# Mutating a nanobody against a PH domain-containing protein from Arenimonas

The target was a PH domain-containing protein from Arenimonas, possibly a single domain of it: MDERDEWLTRLRKMRLSWPVRCARTFTPEEMARLSEGLWPASLEDRWVVWHDAGLLRAWRGATGECIYEAELTVDDGGAGHCRILRVCDEPDMYTRSAADAGELDRFEGVLALLLGRRREAAA

The starting binder was a nanobody (VHH): QVQLAESGGGLVQPGGSLRLSCSASGGLSGIDLMGWYRQAPGKQRELVASIYVRNGKITNYADSVKGRFTISRDNVEKRVYLEMNNLKPEDTAVYYCNADGAEPYYWGQGTQVTVSS

Structure prediction before any mutation:
Amino acid sequence: MDERDEWLTRLRKMRLSWPVRCARTFTPEEMARLSEGLWPASLEDRWVVWHDAGLLRAWRGATGECIYEAELTVDDGGAGHCRILRVCDEPDMYTRSAADAGELDRFEGVLALLLGRRREAAA
Amino acid sequence: QVQLAESGGGLVQPGGSLRLSCSASGGLSGIDLMGWYRQAPGKQRELVASIYVRNGKITNYADSVKGRFTISRDNVEKRVYLEMNNLKPEDTAVYYCNADGAEPYYWGQGTQVTVSS
């Protein structure tokens, strides 16, 4: 069974959210990595990160709650562009940063878990 | 910096009960979720139970412990508990407390639970 398929049964859709303006762009190489996704293999990988069908999402690995959702547009060269980042608006589950810039910084930290990682040889 | 300290582990007979406690030095600021994980020899660490610290009614349990284990939170003492009832030999493991926020991520050192005749 594909490890991704097992994860997908546990991942939840974003429910309540608020929008944050986002100017993040992704190279075609980064878009390919986002489409492959980050699927935790150890407890150090606390986030699931995956782009599918124009939505880049990050979920808390322990509960499957969606914390970040970015709507991406892909240009003719294959680069992705985010204009709005939706952030979980459920204070019982997620502690909001003091400012929108804090959420953008957190989102960058989550993306770095996937985009800053060297690719491993296929097992 | 938050440090997590577990207590309450030990040796118990099958069918017995234990209560694990986890305290967080430095408080729970920025932490959304606390939980218990366990690791038996030769196995990967697995989730046992988790609880949202601001809404203790939202909990999750591994299927193998549902109905036997209860996770709870003391709002005053900043502690999380795991009440383990009807213990079985397969519950034998090191139990770790975990605290998880958007950025914060902390583990305790673990407490041994051994269920043996």

Residues are numbered sequentially along each chain, not by an antibody scheme. All structures were computed, and every effect reported here rests on a model's assessment of the interface, not on measurement.

The site lay mostly in target loops, comprising Leu43 to Arg46, Ala62 to Glu65 and Pro91 to Thr95, together with Arg60 on a strand and Arg106 in a helix. The binder met it with all three CDR loops and with framework residues Tyr37, Arg45 and Trp107, which rested against target Leu43. Each variant was made from, and compared with, the best design so far, called the current lead.

## D32Y+S50K+Y105N

This variant was predicted to be severely damaging and gave no reliable pose. Binder Asp32 in CDR1 had formed a salt bridge with target Arg60 and hydrogen bonds with Thr95, while Tyr105 in CDR3 had lain against target Arg46. Losing the acid or the ring, or lengthening Ser50 in CDR2, could each have been responsible.

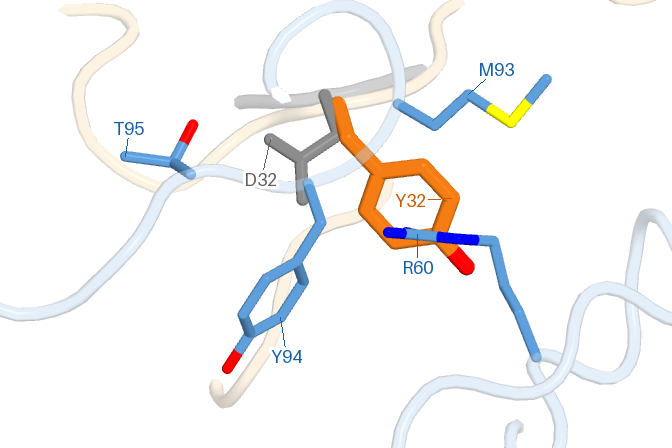
D32Y, with the variant overlaid on the earlier pose, showing the old side chain in gray, the new in orange and target Arg60, Met93, Tyr94 and Thr95 in blue. Here and below, any dashes link polar atoms that lie close in one sampled model; the description keeps to bonds found in a majority of the models.

## G30D+D100G+Y105A

The modelled interface deteriorated sharply, leaving the binder's placement uncertain. Binder Asp100 in CDR3 had paired with target Arg46 and Arg60, which glycine cannot do. The Tyr105 ring was also removed, and an acid was added in CDR1 near target Thr95, so the cause was not isolated.

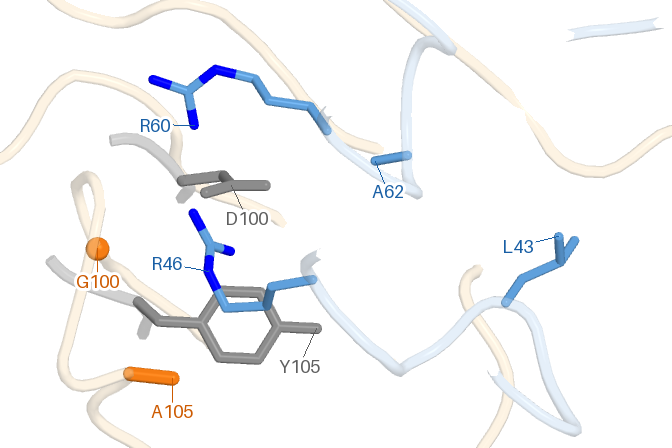
Y105A and D100G with target Leu43, Arg46, Arg60 and Ala62.

## I31V+L33F+Y52M

The modelled interaction became much weaker, with no dependable pose. Binder Leu33 and Tyr52 (CDR2) had both contacted target Thr63, whereas Ile31 only grazed Thr95. Methionine lacks the hydroxyl that bonded to Thr63, and phenylalanine may have crowded the same spot.

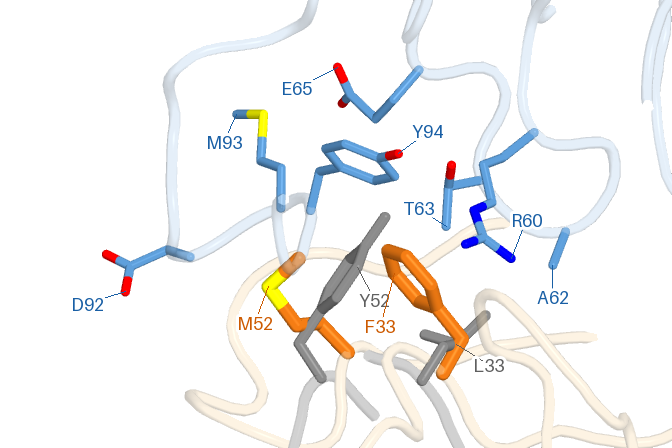
Y52M and L33F with target residues including Thr63 and Met93.

## L33D+Y52L+R54L

Heavy damage was predicted, and the binder could not be placed with confidence. The leucines in CDR2 could not reproduce the hydrogen bonds from binder Tyr52 to target Thr63, or from Arg54 to Thr95 and the Pro91 backbone. Asp33 also put a charge where a hydrophobic contact had been.

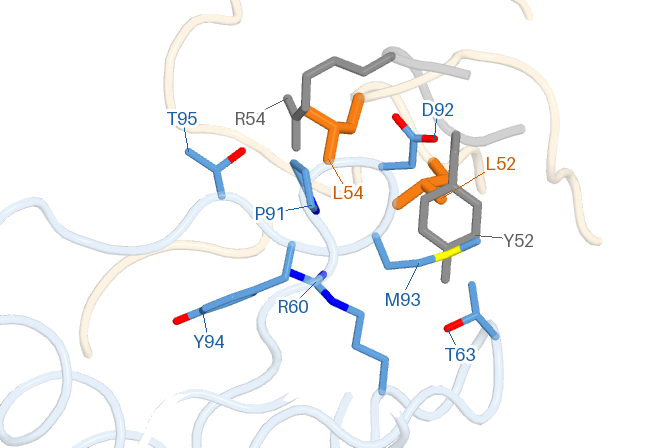
R54L and Y52L with target residues including Thr63, Pro91 and Thr95.

## N55Q+I58N+G101A

The modelled interface deteriorated greatly and no clear pose emerged. In CDR2, Asn55 had hydrogen-bonded to target Asp92 and Ile58 had touched Met93, while in CDR3 the Gly101 backbone had bonded to Arg46. Even small changes in length or polarity may have upset these contacts. The starting design remained the current lead.

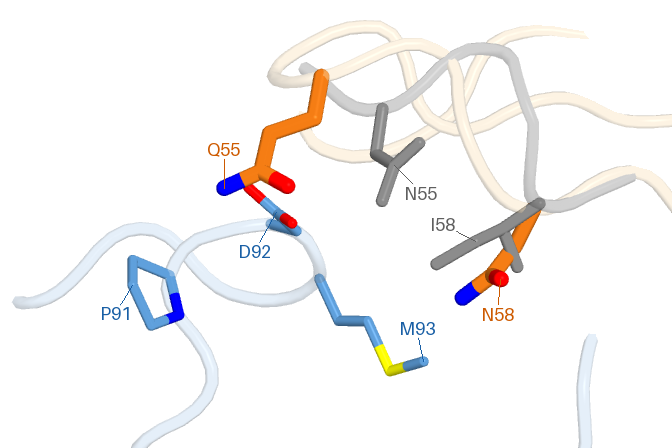
N55Q and I58N, overlaid on the earlier pose, with target Pro91, Asp92 and Met93.

## D100E

This mutation was predicted to be advantageous and became the current lead. Binder Glu100 kept the salt bridge to target Arg60 but lost the one to Arg46, and Ile58 lost contact with Met93. The longer acid may have suited the spacing better, although the contacts alone did not explain the gain.

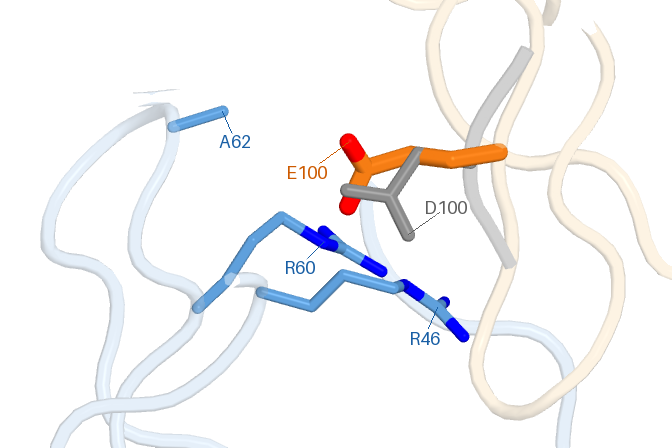
D100E with target Arg46, Arg60 and Ala62.

## S50R+A102P

The modelled interaction weakened drastically, without a trustworthy pose. Binder Ser50 had scarcely reached target Thr63, and Ala102 in CDR3 had sat against Tyr94 and Arg106. Either the bulk of arginine or the rigidity of proline might have interfered.

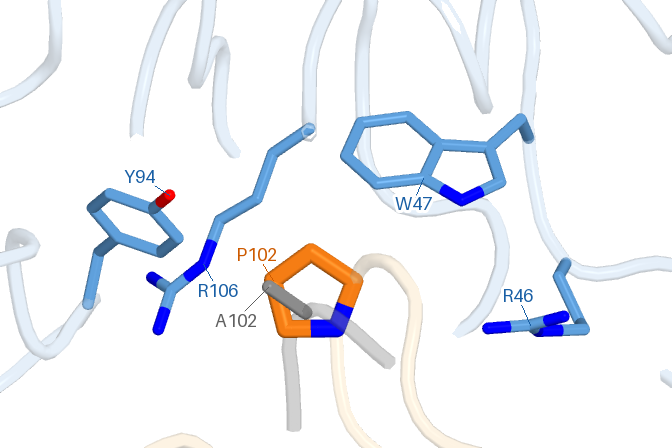
A102P with target Arg46, Trp47, Tyr94 and Arg106.

## S50R

Alone, this mutation was also predicted to be severely damaging, again with no settled pose. Arginine at binder position 50 was therefore enough to disrupt this lead, perhaps because it lacked room near target Thr63.

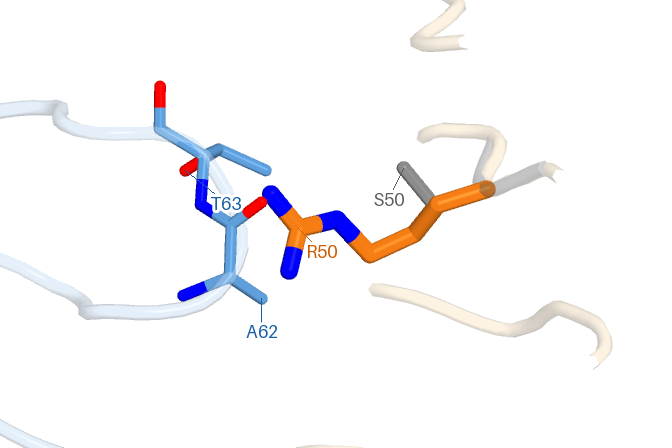
S50R, overlaid on the earlier pose, with target Ala62 and Thr63.

## G30R+G101N+Y105F

The modelled interface deteriorated steeply and the pose was unresolved. Binder Gly30 and Gly101, the latter bonded to target Arg46, gained side chains that may have restricted their loops. Phe105 kept the ring that had lain against Arg46 but lacked its hydroxyl. The D100E design stayed the current lead.

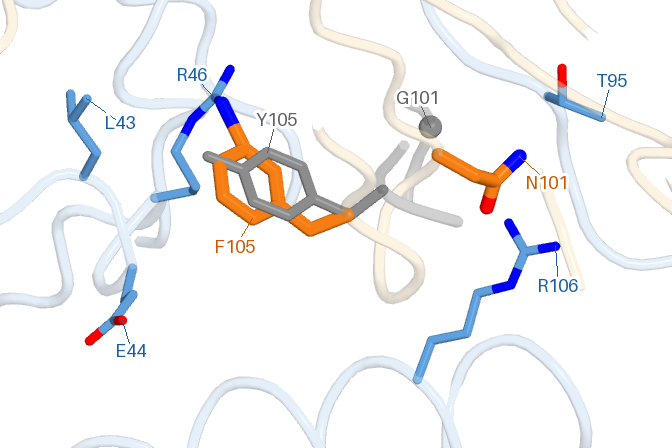
Y105F and G101N with target residues including Leu43 and Arg46.

## L33N+S50R+A102P

The modelled interface improved, and all three mutations were carried forward. Binder Arg50 now rested on target Ala62, Pro102 contacted Tyr94, Thr95 and Arg106, and Glu100 regained its salt bridge to Arg46. Asn33 only brushed Thr63. The salt bridge from binder Asp32 to Arg60 and the hydrogen bond from Tyr52 to Thr63 were lost.

Only L33N separated this variant from S50R+A102P, so it accounted for the rescue. The smaller, polar asparagine plausibly accommodated Arg50 where leucine could not.

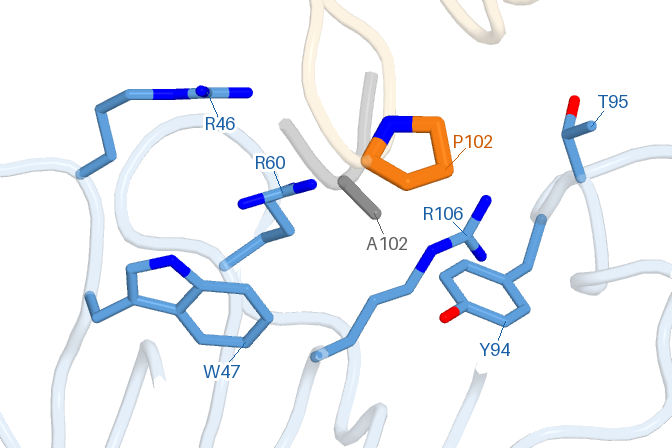
A102P with target residues including Tyr94, Thr95 and Arg106.

## I58P+P104T

The modelled interaction grew stronger, making this variant the current lead. Binder Pro58 gave up the contact with target Met93, and Thr104 in CDR3 lost the backbone hydrogen bond to Arg46. Elsewhere, binder Asp32 recovered its salt bridge to Arg60 and Tyr52 settled against Thr63, though Asn55 lost its hydrogen bond to Asp92. The benefit was probably indirect, through loop shape, and could not be assigned to either mutation.

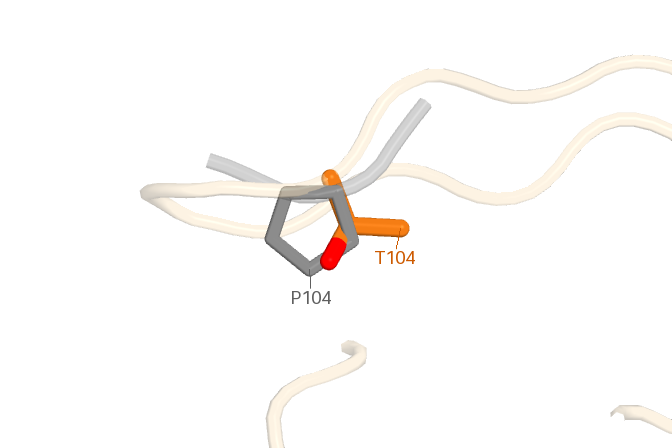
P104T, with no target residue near enough to be drawn.

## N33L+Y52V+P102L

This combination was predicted to be highly damaging and yielded no credible pose. It restored binder Leu33 alongside Arg50, a pairing that had fared badly before. Valine also removed the Tyr52 ring from target Thr63 and Met93 and its hydrogen bond from Glu65, while leucine replaced the compact Pro102.

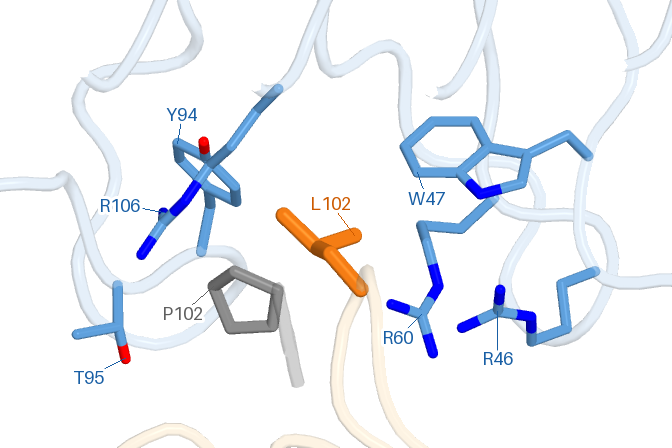
P102L with target residues including Tyr94, Thr95 and Arg106.

## P102H

The modelled interface deteriorated, and the lead kept its proline. Binder His102 still touched target Arg106 and made a backbone hydrogen bond to Arg46, but no longer contacted Tyr94 or Thr95. Binder Glu103 also lost a salt bridge to Arg106. The larger ring apparently fitted this recess less well.

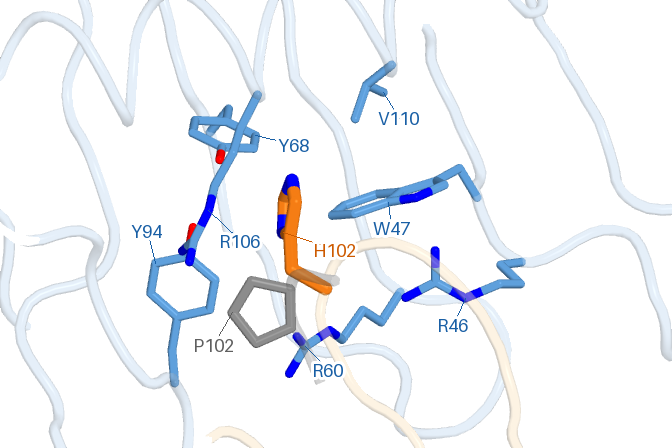
P102H with target residues including Arg46, Tyr94 and Arg106.

## G30N+R50E+E100N

The modelled interaction became far weaker, with no convincing pose. Neutral Asn100 could not keep the binder's salt bridges to target Arg46 and Arg60. The charge reversal at position 50, beside target Ala62, and the loss of Gly30 may also have contributed.

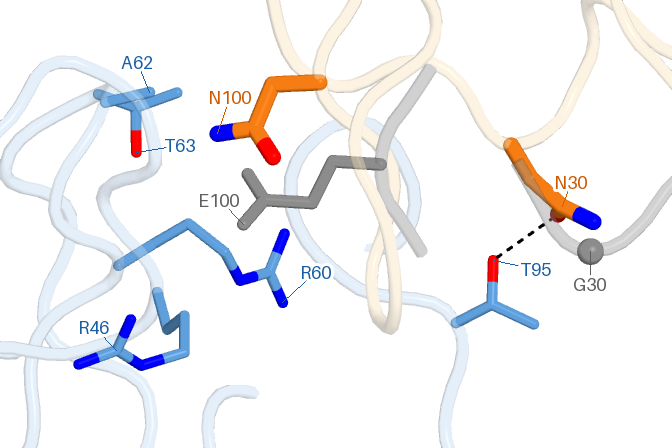
E100N and G30N with target residues including Arg46, Arg60 and Thr95.

## G101S

This mutation was predicted to be tolerated, leaving the interface about as good as before, and was not carried forward. Binder Ser101 preserved the backbone hydrogen bond to target Arg46, so glycine was not essential. Binder Pro102 gained a backbone bond to Arg46, while Trp107 lost contact with Leu43.

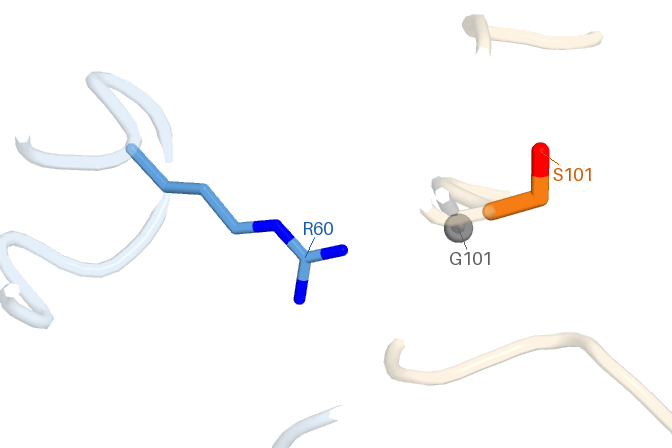
G101S with target Arg60.

## D32Q+T59I

The modelled interface deteriorated substantially. Binder Gln32 still hydrogen-bonded to target Arg60 and Thr95, but lost the salt bridge, the Met93 contact and the bond to the Thr95 backbone. Ile59 in CDR2 came to rest on Thr63, from which binder Tyr52 withdrew, and Arg54 exchanged its Thr95 bond for a salt bridge to Asp92. Disruption of the Asp32 network was a plausible cause, but T59I could not be excluded.

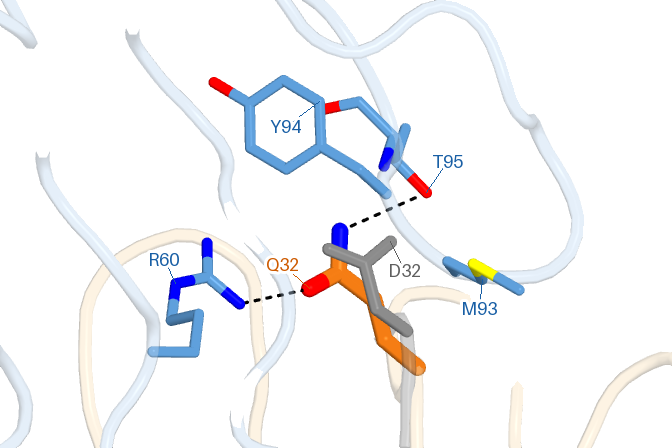
D32Q with target Arg60, Met93, Tyr94 and Thr95.

## R54K+N55K

A large weakening of the interaction was predicted. Neither lysine held a stable contact, whereas binder Arg54 had bonded to target Pro91 and Thr95 and Asn55 had touched Asp92. Positive charge alone apparently could not replace the hydrogen-bonding geometry of these residues, even near an acid.

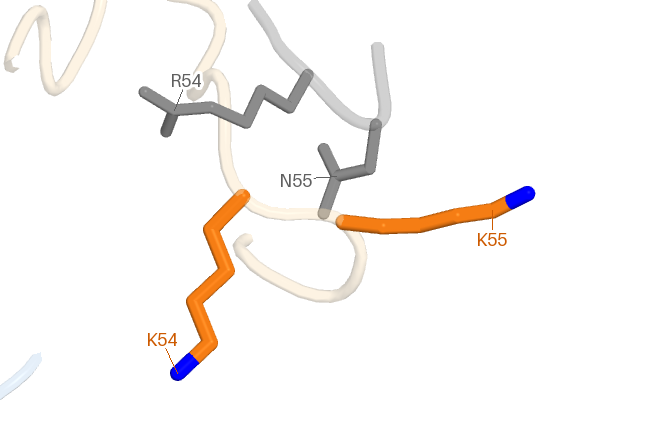
R54K and N55K, with the old binder overlaid on the new pose and no target residue near enough to be drawn.

## The resulting design

The best design carried L33N+S50R+I58P+D100E+A102P+P104T, and its confidently modelled interface was far better than the starting one: QVQLAESGGGLVQPGGSLRLSCSASGGLSGIDNMGWYRQAPGKQRELVARIYVRNGKPTNYADSVKGRFTISRDNVEKRVYLEMNNLKPEDTAVYYCNAEGPETYYWGQGTQVTVSS

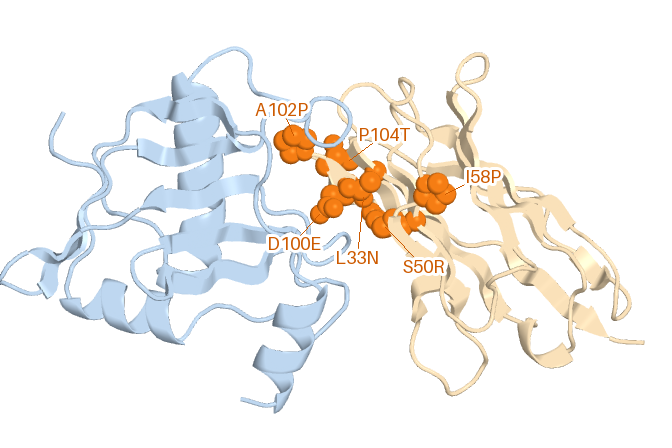
The whole complex, with the target in pale blue, the binder in pale orange and side chains differing from the start as orange spheres.

## What the target wants from a binder

The predictions favored acids facing the target's arginines: Asp32 at Arg60, Glu100 between Arg46 and Arg60, and Glu103 at Arg106, although the last was never mutated. They favored a compact residue at binder position 102, against target Tyr94, and glycine or serine at 101. Arg50 was favored only in the company of Asn33, and Pro58 and Thr104 helped as a pair.

The best model also retained binder Tyr52 against target Thr63 and Met93, Arg54 and Asn55 along the Pro91 to Thr95 loop, Tyr105 on Arg46, and the framework contacts around Leu43. The predictions argued against Arg50 with Leu33 and against histidine at 102. They also disfavored neutralizing position 32 or 100 and replacing Tyr52, Arg54, Asn55 or Tyr105, although that evidence came only from combined mutations.